The binder covers a patch of a Streptomyces glyoxalase made up of strands bearing leucine and phenylalanine, neighbouring loops, and a helical stretch with both charged and nonpolar side chains. It is an 88-residue minibinder that meets this surface mainly through helices 1 and 3.

Target sequence: MTILKTYARLWTEDLDRALPLLEQLTGAQVDLRLTFHAVELAALGDFLVIAGPADERAKYAHASATVVVDDLDDLRTTLTAAGATVTTPTTAGPTGRFLYARHLDGAEIEYVEWTPELRRRLLGR

Starting binder: KKKKDDEDEDDEELQQLQYIFFSIANLFYEAHEKGNVKKMKKFLKLAQKFFKKIKKILKKKGKKEDIELYEMFLEGLKEQIEEQQQQQ

The two are predicted to dock like this:
């Protein structure tokens, strides 16, 4: 299992208002933009920006990061052997599969395995 | 008033359709673990049916990138069926 990408999560009311500063600071452009449930998400550099009404985006505030891996099942095995708790079981979503896990120290992270085509599009590999 | 209620209904319908779509995808993955190609094909067809409904709403909202993500997802399921058939 290899970590392919790590995103710091940011939460905002309005995606289009938040993105220009981040584009300037990172020198990157948005390379993934989607709607999931009642929020809109955009990936830019090492940031994942989650936009929506306060009550909707708050549903995502428990996790500090999104970490993309090449093998989510192997990742889950490693996490549970280390004493982490899977708080959302492996579930399909628009970019592939994901789970949430809370580490022993209390940090909670979304772990994602992208579909092969999306991985090739965003990482070239 | 009426326009806002229609938009809320579309948003609620989209969320329900998305839930159903990804629930079907989870059933596809379960069939894949068991090597059951017949069920994998069944769940792919069902997912495509619900995607047609999702796509209509996403087009109305101008969400072309979301549509592409669903199309890439479904193509991945097709590839898994082809790979499984070659192993059987």
């Amino acid at each position: 299992m290899t970590i392919l990408k790590t995103y710091a999560r940011l939460w905002t009311e309005d995606l289009d208002r938040a993105l220009p500063l981040l584009e300037q600071l990172t020198g990157a452009q948005v390379d993934l933009r989607l709607t999931f449930h009642a929020v809109e998400l955009a990936a830019l550099g090492d940031f994942l920006v989650i936009a929506g009404p306060a009550d909707e985006r708050a549903k995502y505030a428990h996790a500090s990061a999104t970490v993309v891996v090449d093998d989510l099942d192997d990742l889950r095995t490693t996490l549970t052997a280390a004493g982490a708790t899977v708080t959302t079981p492996t579930t399909a979503g628009p970019t592939g599969r994901f789970l949430y896990a809370r580490h022993l120290d209390g940090a909670e992270i979304e772990y994602v395995e992208w579909t092969p085509e999306l991985r090739r599009r965003l990482l070239g590999r | 008033k009426k326009k806002k209620d229609d938009e809320d209904e579309d948003d609620e319908e989209l969320q329900q359709l998305q839930y159903i779509f990804f629930s079907i995808a989870n059933l596809f993955y379960e069939a894949h673990e068991k090597g059951n190609v017949k069920k994998m094909k069944k769940f792919l067809k069902l997912a495509q049916k619900f995607f047609k409904k999702i796509k209509k709403i996403l087009k109305k909202k101008g969400k072309k990138e979301d549509i592409e993500l669903y199309e890439m997802f479904l193509e991945g399921l097709k590839e898994q069926i082809e790979e499984q058939q070659q192993q059987q």

All structures and outcomes here come from computation, and none has been measured. Each variant is built on the incumbent, the best design so far. Mutations are always in the binder, and target residues are identified as such.

Variant 1 is Q15→D/D66→K/L69→R. Q15 rests on target H37, D66 touches target L34 and hydrogen-bonds to the target T35 backbone, and L69 sits among target L32, L34 and L118. Predicted affinity is far lower, and no reliable pose emerges. A charge among the leucines is a likely cause, though it is not tested alone.

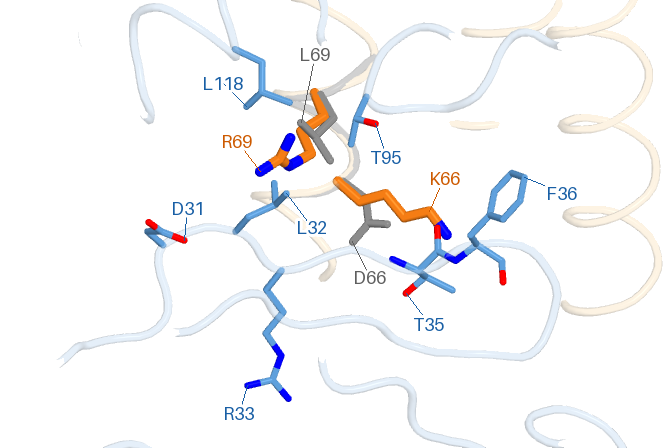
L69→R and D66→K overlaid on the incumbent's pose near target L32, T35 and L118, with old side chains gray, new ones orange and target residues blue. In every panel, a dashed line is a polar contact in that particular model; only those that persist from model to model count as bonds in the text.

Variant 2, E65→Y/L69→R, pairs the same leucine replacement with a change at E65, which grazes target R33. The modelled interface deteriorates sharply, leaving the binder's placement uncertain. The shared arginine strengthens the suspicion that the target's leucine cluster needs a nonpolar partner.

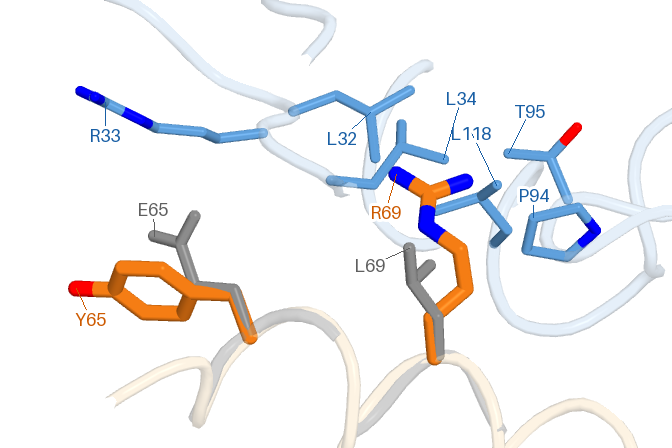
E65→Y and L69→R overlaid on the incumbent's pose near target L32, R33, L34 and L118.

Variant 3, N26→E/D66→E, lengthens two side chains that hydrogen-bond to the target backbone, at A92 and T35 respectively. It is predicted to bind more weakly. Both bonds survive, and E26 also leans on target A92, so the contacts do not explain the loss.

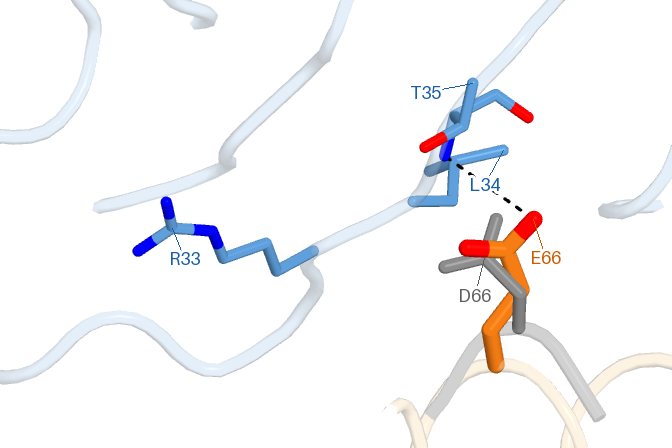
D66→E beside target R33, L34 and T35.

Variant 4 is A25→N/F73→Y. A25 just reaches target A92, while F73 lies against target G96. The pair is predicted to diminish binding greatly. N25 remains marginal and Y73 touches target P94, G96 and T115, but binder L69 loses target L118. The added hydroxyl may shift helix 3, although the asparagine could also be responsible.

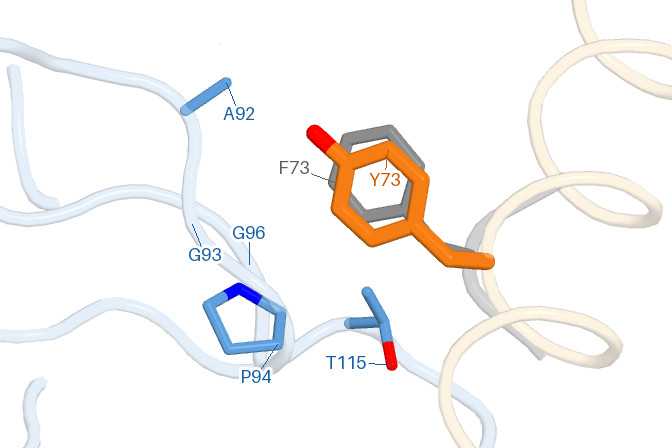
F73→Y beside target P94, G96 and T115.

Variant 5, E65→R/E68→D/L69→D, alters the light contact with target R33, a salt bridge to target R121, and the leucine in the nonpolar cluster. Predicted affinity is much lower. The binder adopts a different pose, with R65 near target D73, R76 and T77, D69 salt-bridged to target R76, and D68 without a lasting partner. Aspartate probably suits the leucine cluster no better than arginine does.

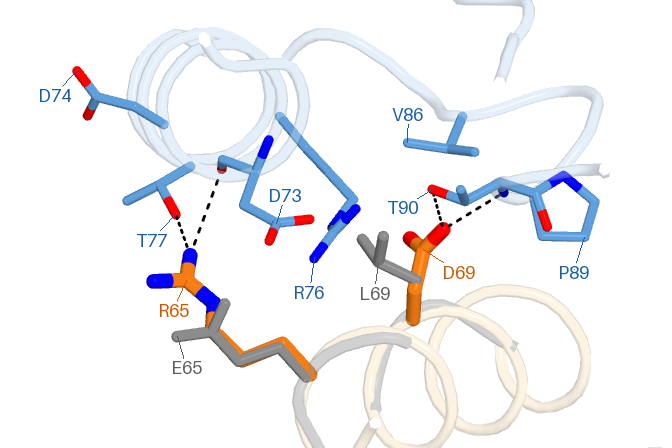
E65→R and L69→D near target D73, R76, T77 and T90, with the incumbent overlaid on the variant's pose.

Variant 6 is A25→S/Y29→L. A25 skims target A92, and Y29 lies across target A92 and R97. The modelled interface improves, and this becomes the incumbent. S25 and L29 keep the same partners, so the contacts offer no clear reason. Leucine may fit this spot more comfortably, but its effect cannot be separated from the serine's.

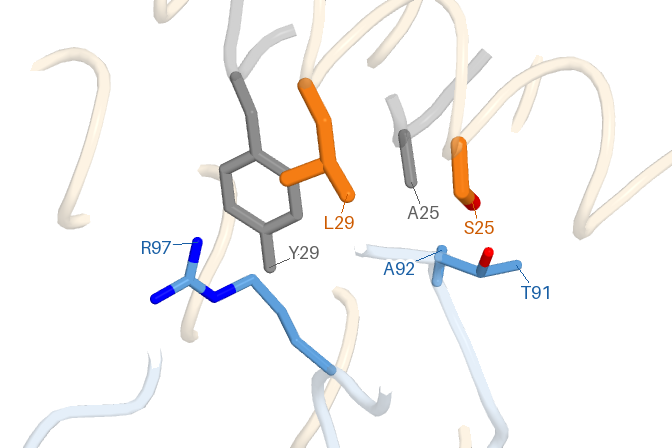
A25→S and Y29→L beside target T91, A92 and R97.

Variant 7 is N26→S/L29→W. In the incumbent, N26 touches target T91 and bonds to the target A92 backbone, while L29 meets target A92 and R97. The variant is predicted to bind far worse. S26 loses the hydrogen bond, and W29 retains only target R97. Together, the shorter side chain and the bulky ring seem to loosen the hold on this target loop.

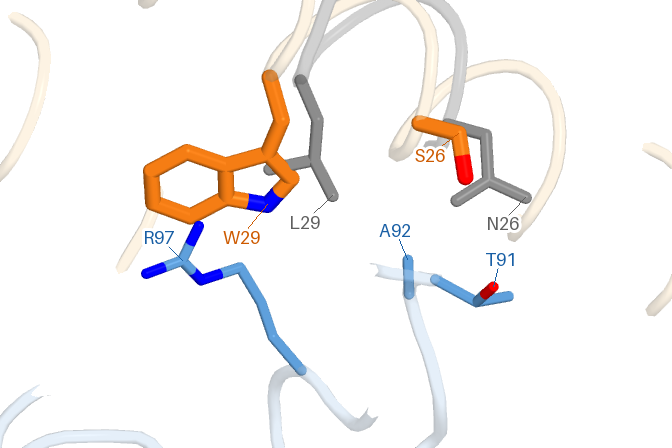
N26→S and L29→W beside target T91, A92 and R97.

Variant 8 is Q18→R/F22→K/D66→A. Q18 and D66 hydrogen-bond to the target backbone at H37 and T35, and F22 nestles among target F36, A92, G93 and P94. The modelled interface deteriorates severely, with no dependable pose. Trading an enclosed aromatic ring for a charge is probably costly, though two hydrogen-bonding residues change as well.

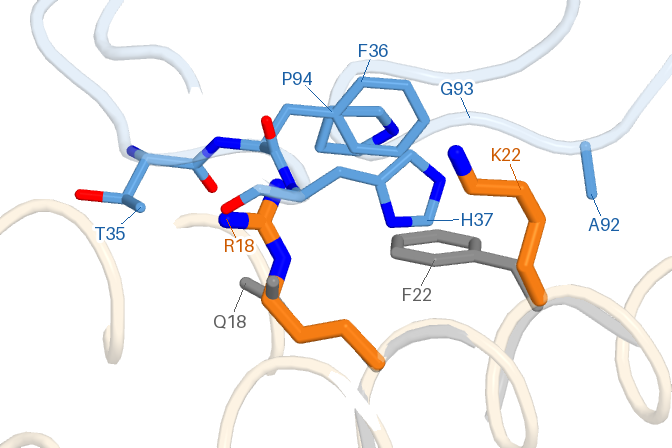
Q18→R and F22→K overlaid on the incumbent's pose near target F36, H37 and P94.

Variant 9, Q15→F/L29→Q/E68→A, changes the residues facing target H37 and A38, target A92 and R97, and target R121, respectively. It is predicted to bind much more weakly. F15 keeps only target H37, while Q29 and A68 disengage. Binder F73 gains target T115, but binder Q18, F22 and N26 lose target H37, F36 and T91, respectively. Losses spread along helix 1 suggest that it sits less well.

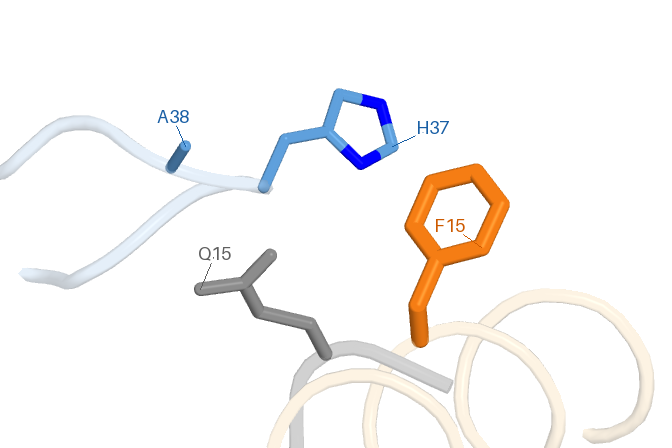
Q15→F beside target H37 and A38.

Variant 10 is N26→W/F73→Y. N26 engages target T91 and A92, and F73 rests on target A92 and G96. Predicted affinity is far lower. W26 touches target T91 without the backbone hydrogen bond, and Y73 exchanges target G96 for T115. Either the lost bond or the shifted ring could account for this.

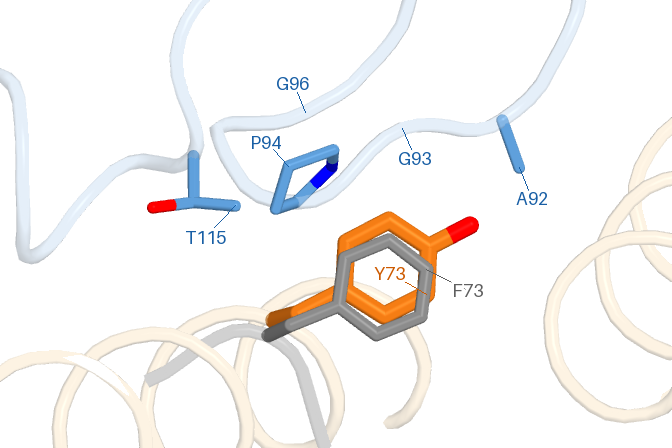
F73→Y near target A92, G96 and T115.

Variant 11, D66→K/F73→Q, replaces the aspartate at target L34 and T35 and the ring at target A92 and G96. These mutations are predicted to diminish binding drastically, and the binder cannot be placed with confidence. Lysine cannot accept a hydrogen bond as aspartate can, and glutamine lacks a broad nonpolar face, so both may contribute.

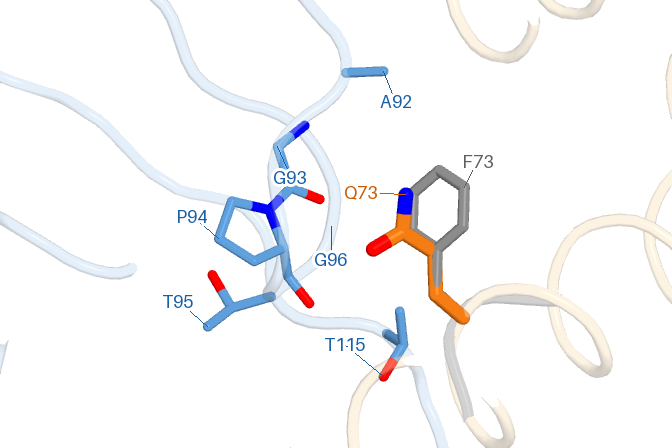
F73→Q overlaid on the incumbent's pose near target A92, G96 and T115.

Variant 12 is K63→R/L69→T/F73→M. K63, in a loop, forms a salt bridge with target E40, L69 fills the leucine cluster, and F73 covers target A92 and G96. The modelled interface deteriorates greatly, and no trustworthy pose remains. Since charge is conserved, side-chain size and shape probably matter too.

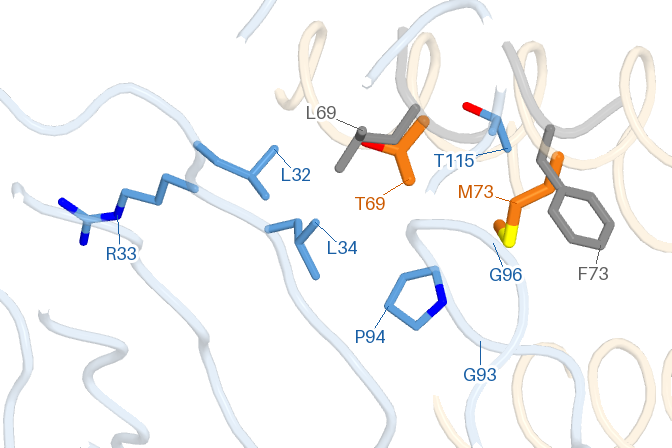
L69→T and F73→M near target L32, L34, P94 and G96.

Variant 13, F50→Y/E75→R, changes residues in helices 2 and 3 that have no persistent contact with the target. It is predicted to bind more tightly, and both mutations are carried forward. Y50 stays out of the interface, whereas R75 lies against target E117 and forms a salt bridge with it. Turning a like charge into an opposite one is the likelier explanation, though it is not isolated.

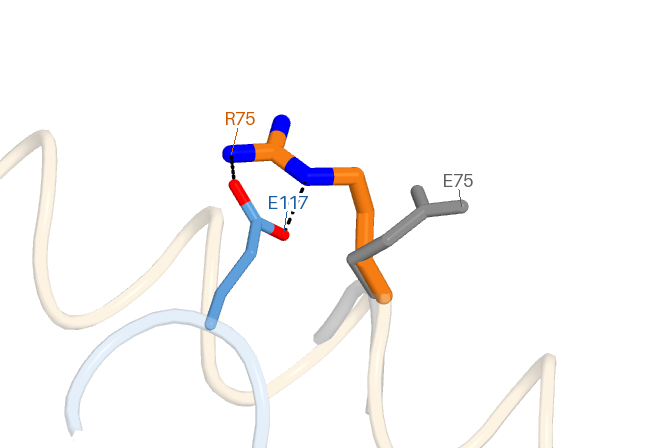
E75→R beside target E117.

Variant 14, N26→S/F73→Y, revisits the asparagine at target T91 and A92 and the phenylalanine at target A92 and G96. Predicted affinity is lower. S26 keeps the backbone hydrogen bond this time but loses target T91, and Y73 holds only target G96. Reduced packing at either position may be the cost.

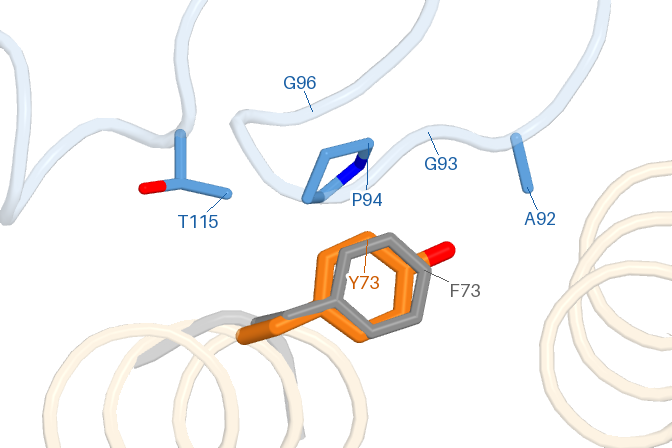
F73→Y near target A92, P94 and G96.

Variant 15 is Y19→W/E68→R. Y19 brushes target H37, and E68 pairs with target R121. Predicted affinity is essentially unchanged, and the incumbent stays. W19 remains peripheral, and R68 finds no stable partner. The salt bridge therefore appears dispensable, unless the tryptophan offsets its loss.

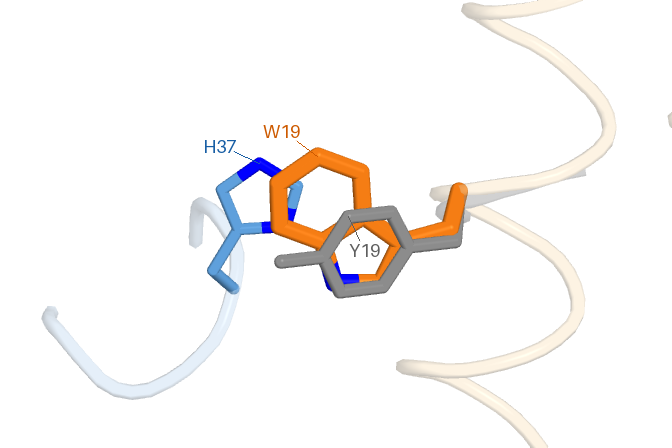
Y19→W beside target H37.

Variant 16 is L58→F/E65→M/G76→A. Neither L58 nor G76 makes sustained contact, and E65 only grazes target R33. The combination is predicted to boost binding and becomes the incumbent. M65 lies against target L32 and R33, binder A76 and F73 both reach target T115, and F58 stays off the interface. Wider nonpolar packing plausibly helps, and alanine may steady helix 3, but no single mutation can be credited.

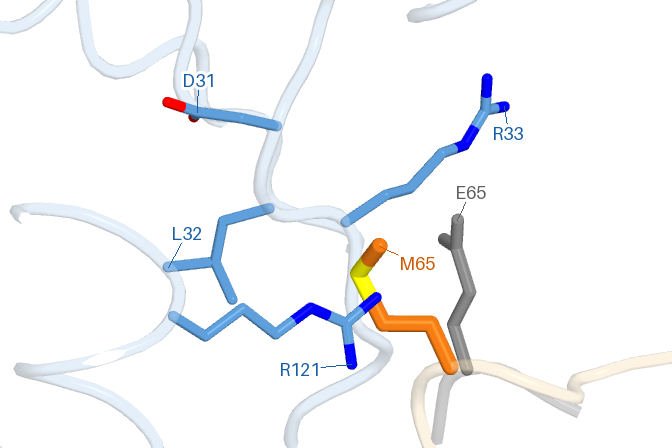
E65→M beside target D31, L32, R33 and R121.

Variant 16 is the best design overall. It carries A25→S/Y29→L/F50→Y/L58→F/E65→M/E75→R/G76→A and is predicted to bind far better than the starting binder, with a confidently modelled interface.

Final binder: KKKKDDEDEDDEELQQLQYIFFSISNLFLEAHEKGNVKKMKKFLKLAQKYFKKIKKIFKKKGKKMDIELYEMFLRALKEQIEEQQQQQ

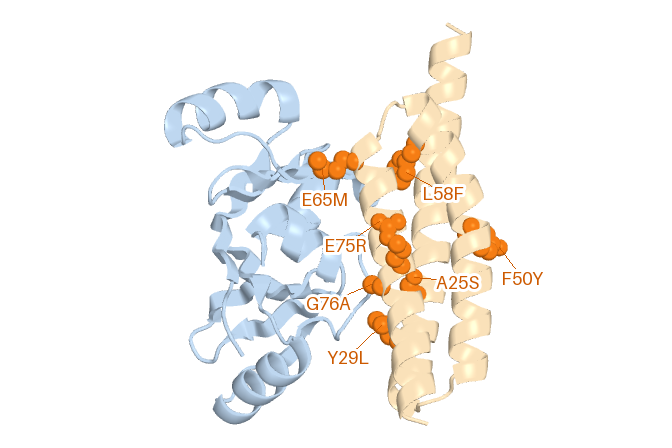
The final complex, with the target pale blue, the binder pale orange and side chains that differ from the start shown as orange spheres.

The predictions favor a binder with a nonpolar centre: F22 between target F36 and the target A92–P94 loop, L69 among target L32, L34 and L118, and F73 against target A92, G96 and T115. Around it, they favor polar side chains that hydrogen-bond to the target backbone, namely binder Q18, N26 and D66. At the edges, the preferred designs have leucine at 29, methionine at 65, alanine at 76, and an arginine at 75 facing target E117. Binder positions 19 and 68 look more tolerant.

The predictions argue against charged or polar replacements for binder F22, L69 and F73, including tyrosine at 73, and against replacing N26 or D66. Because every variant combines mutations, each of these preferences is an inference from groups of changes.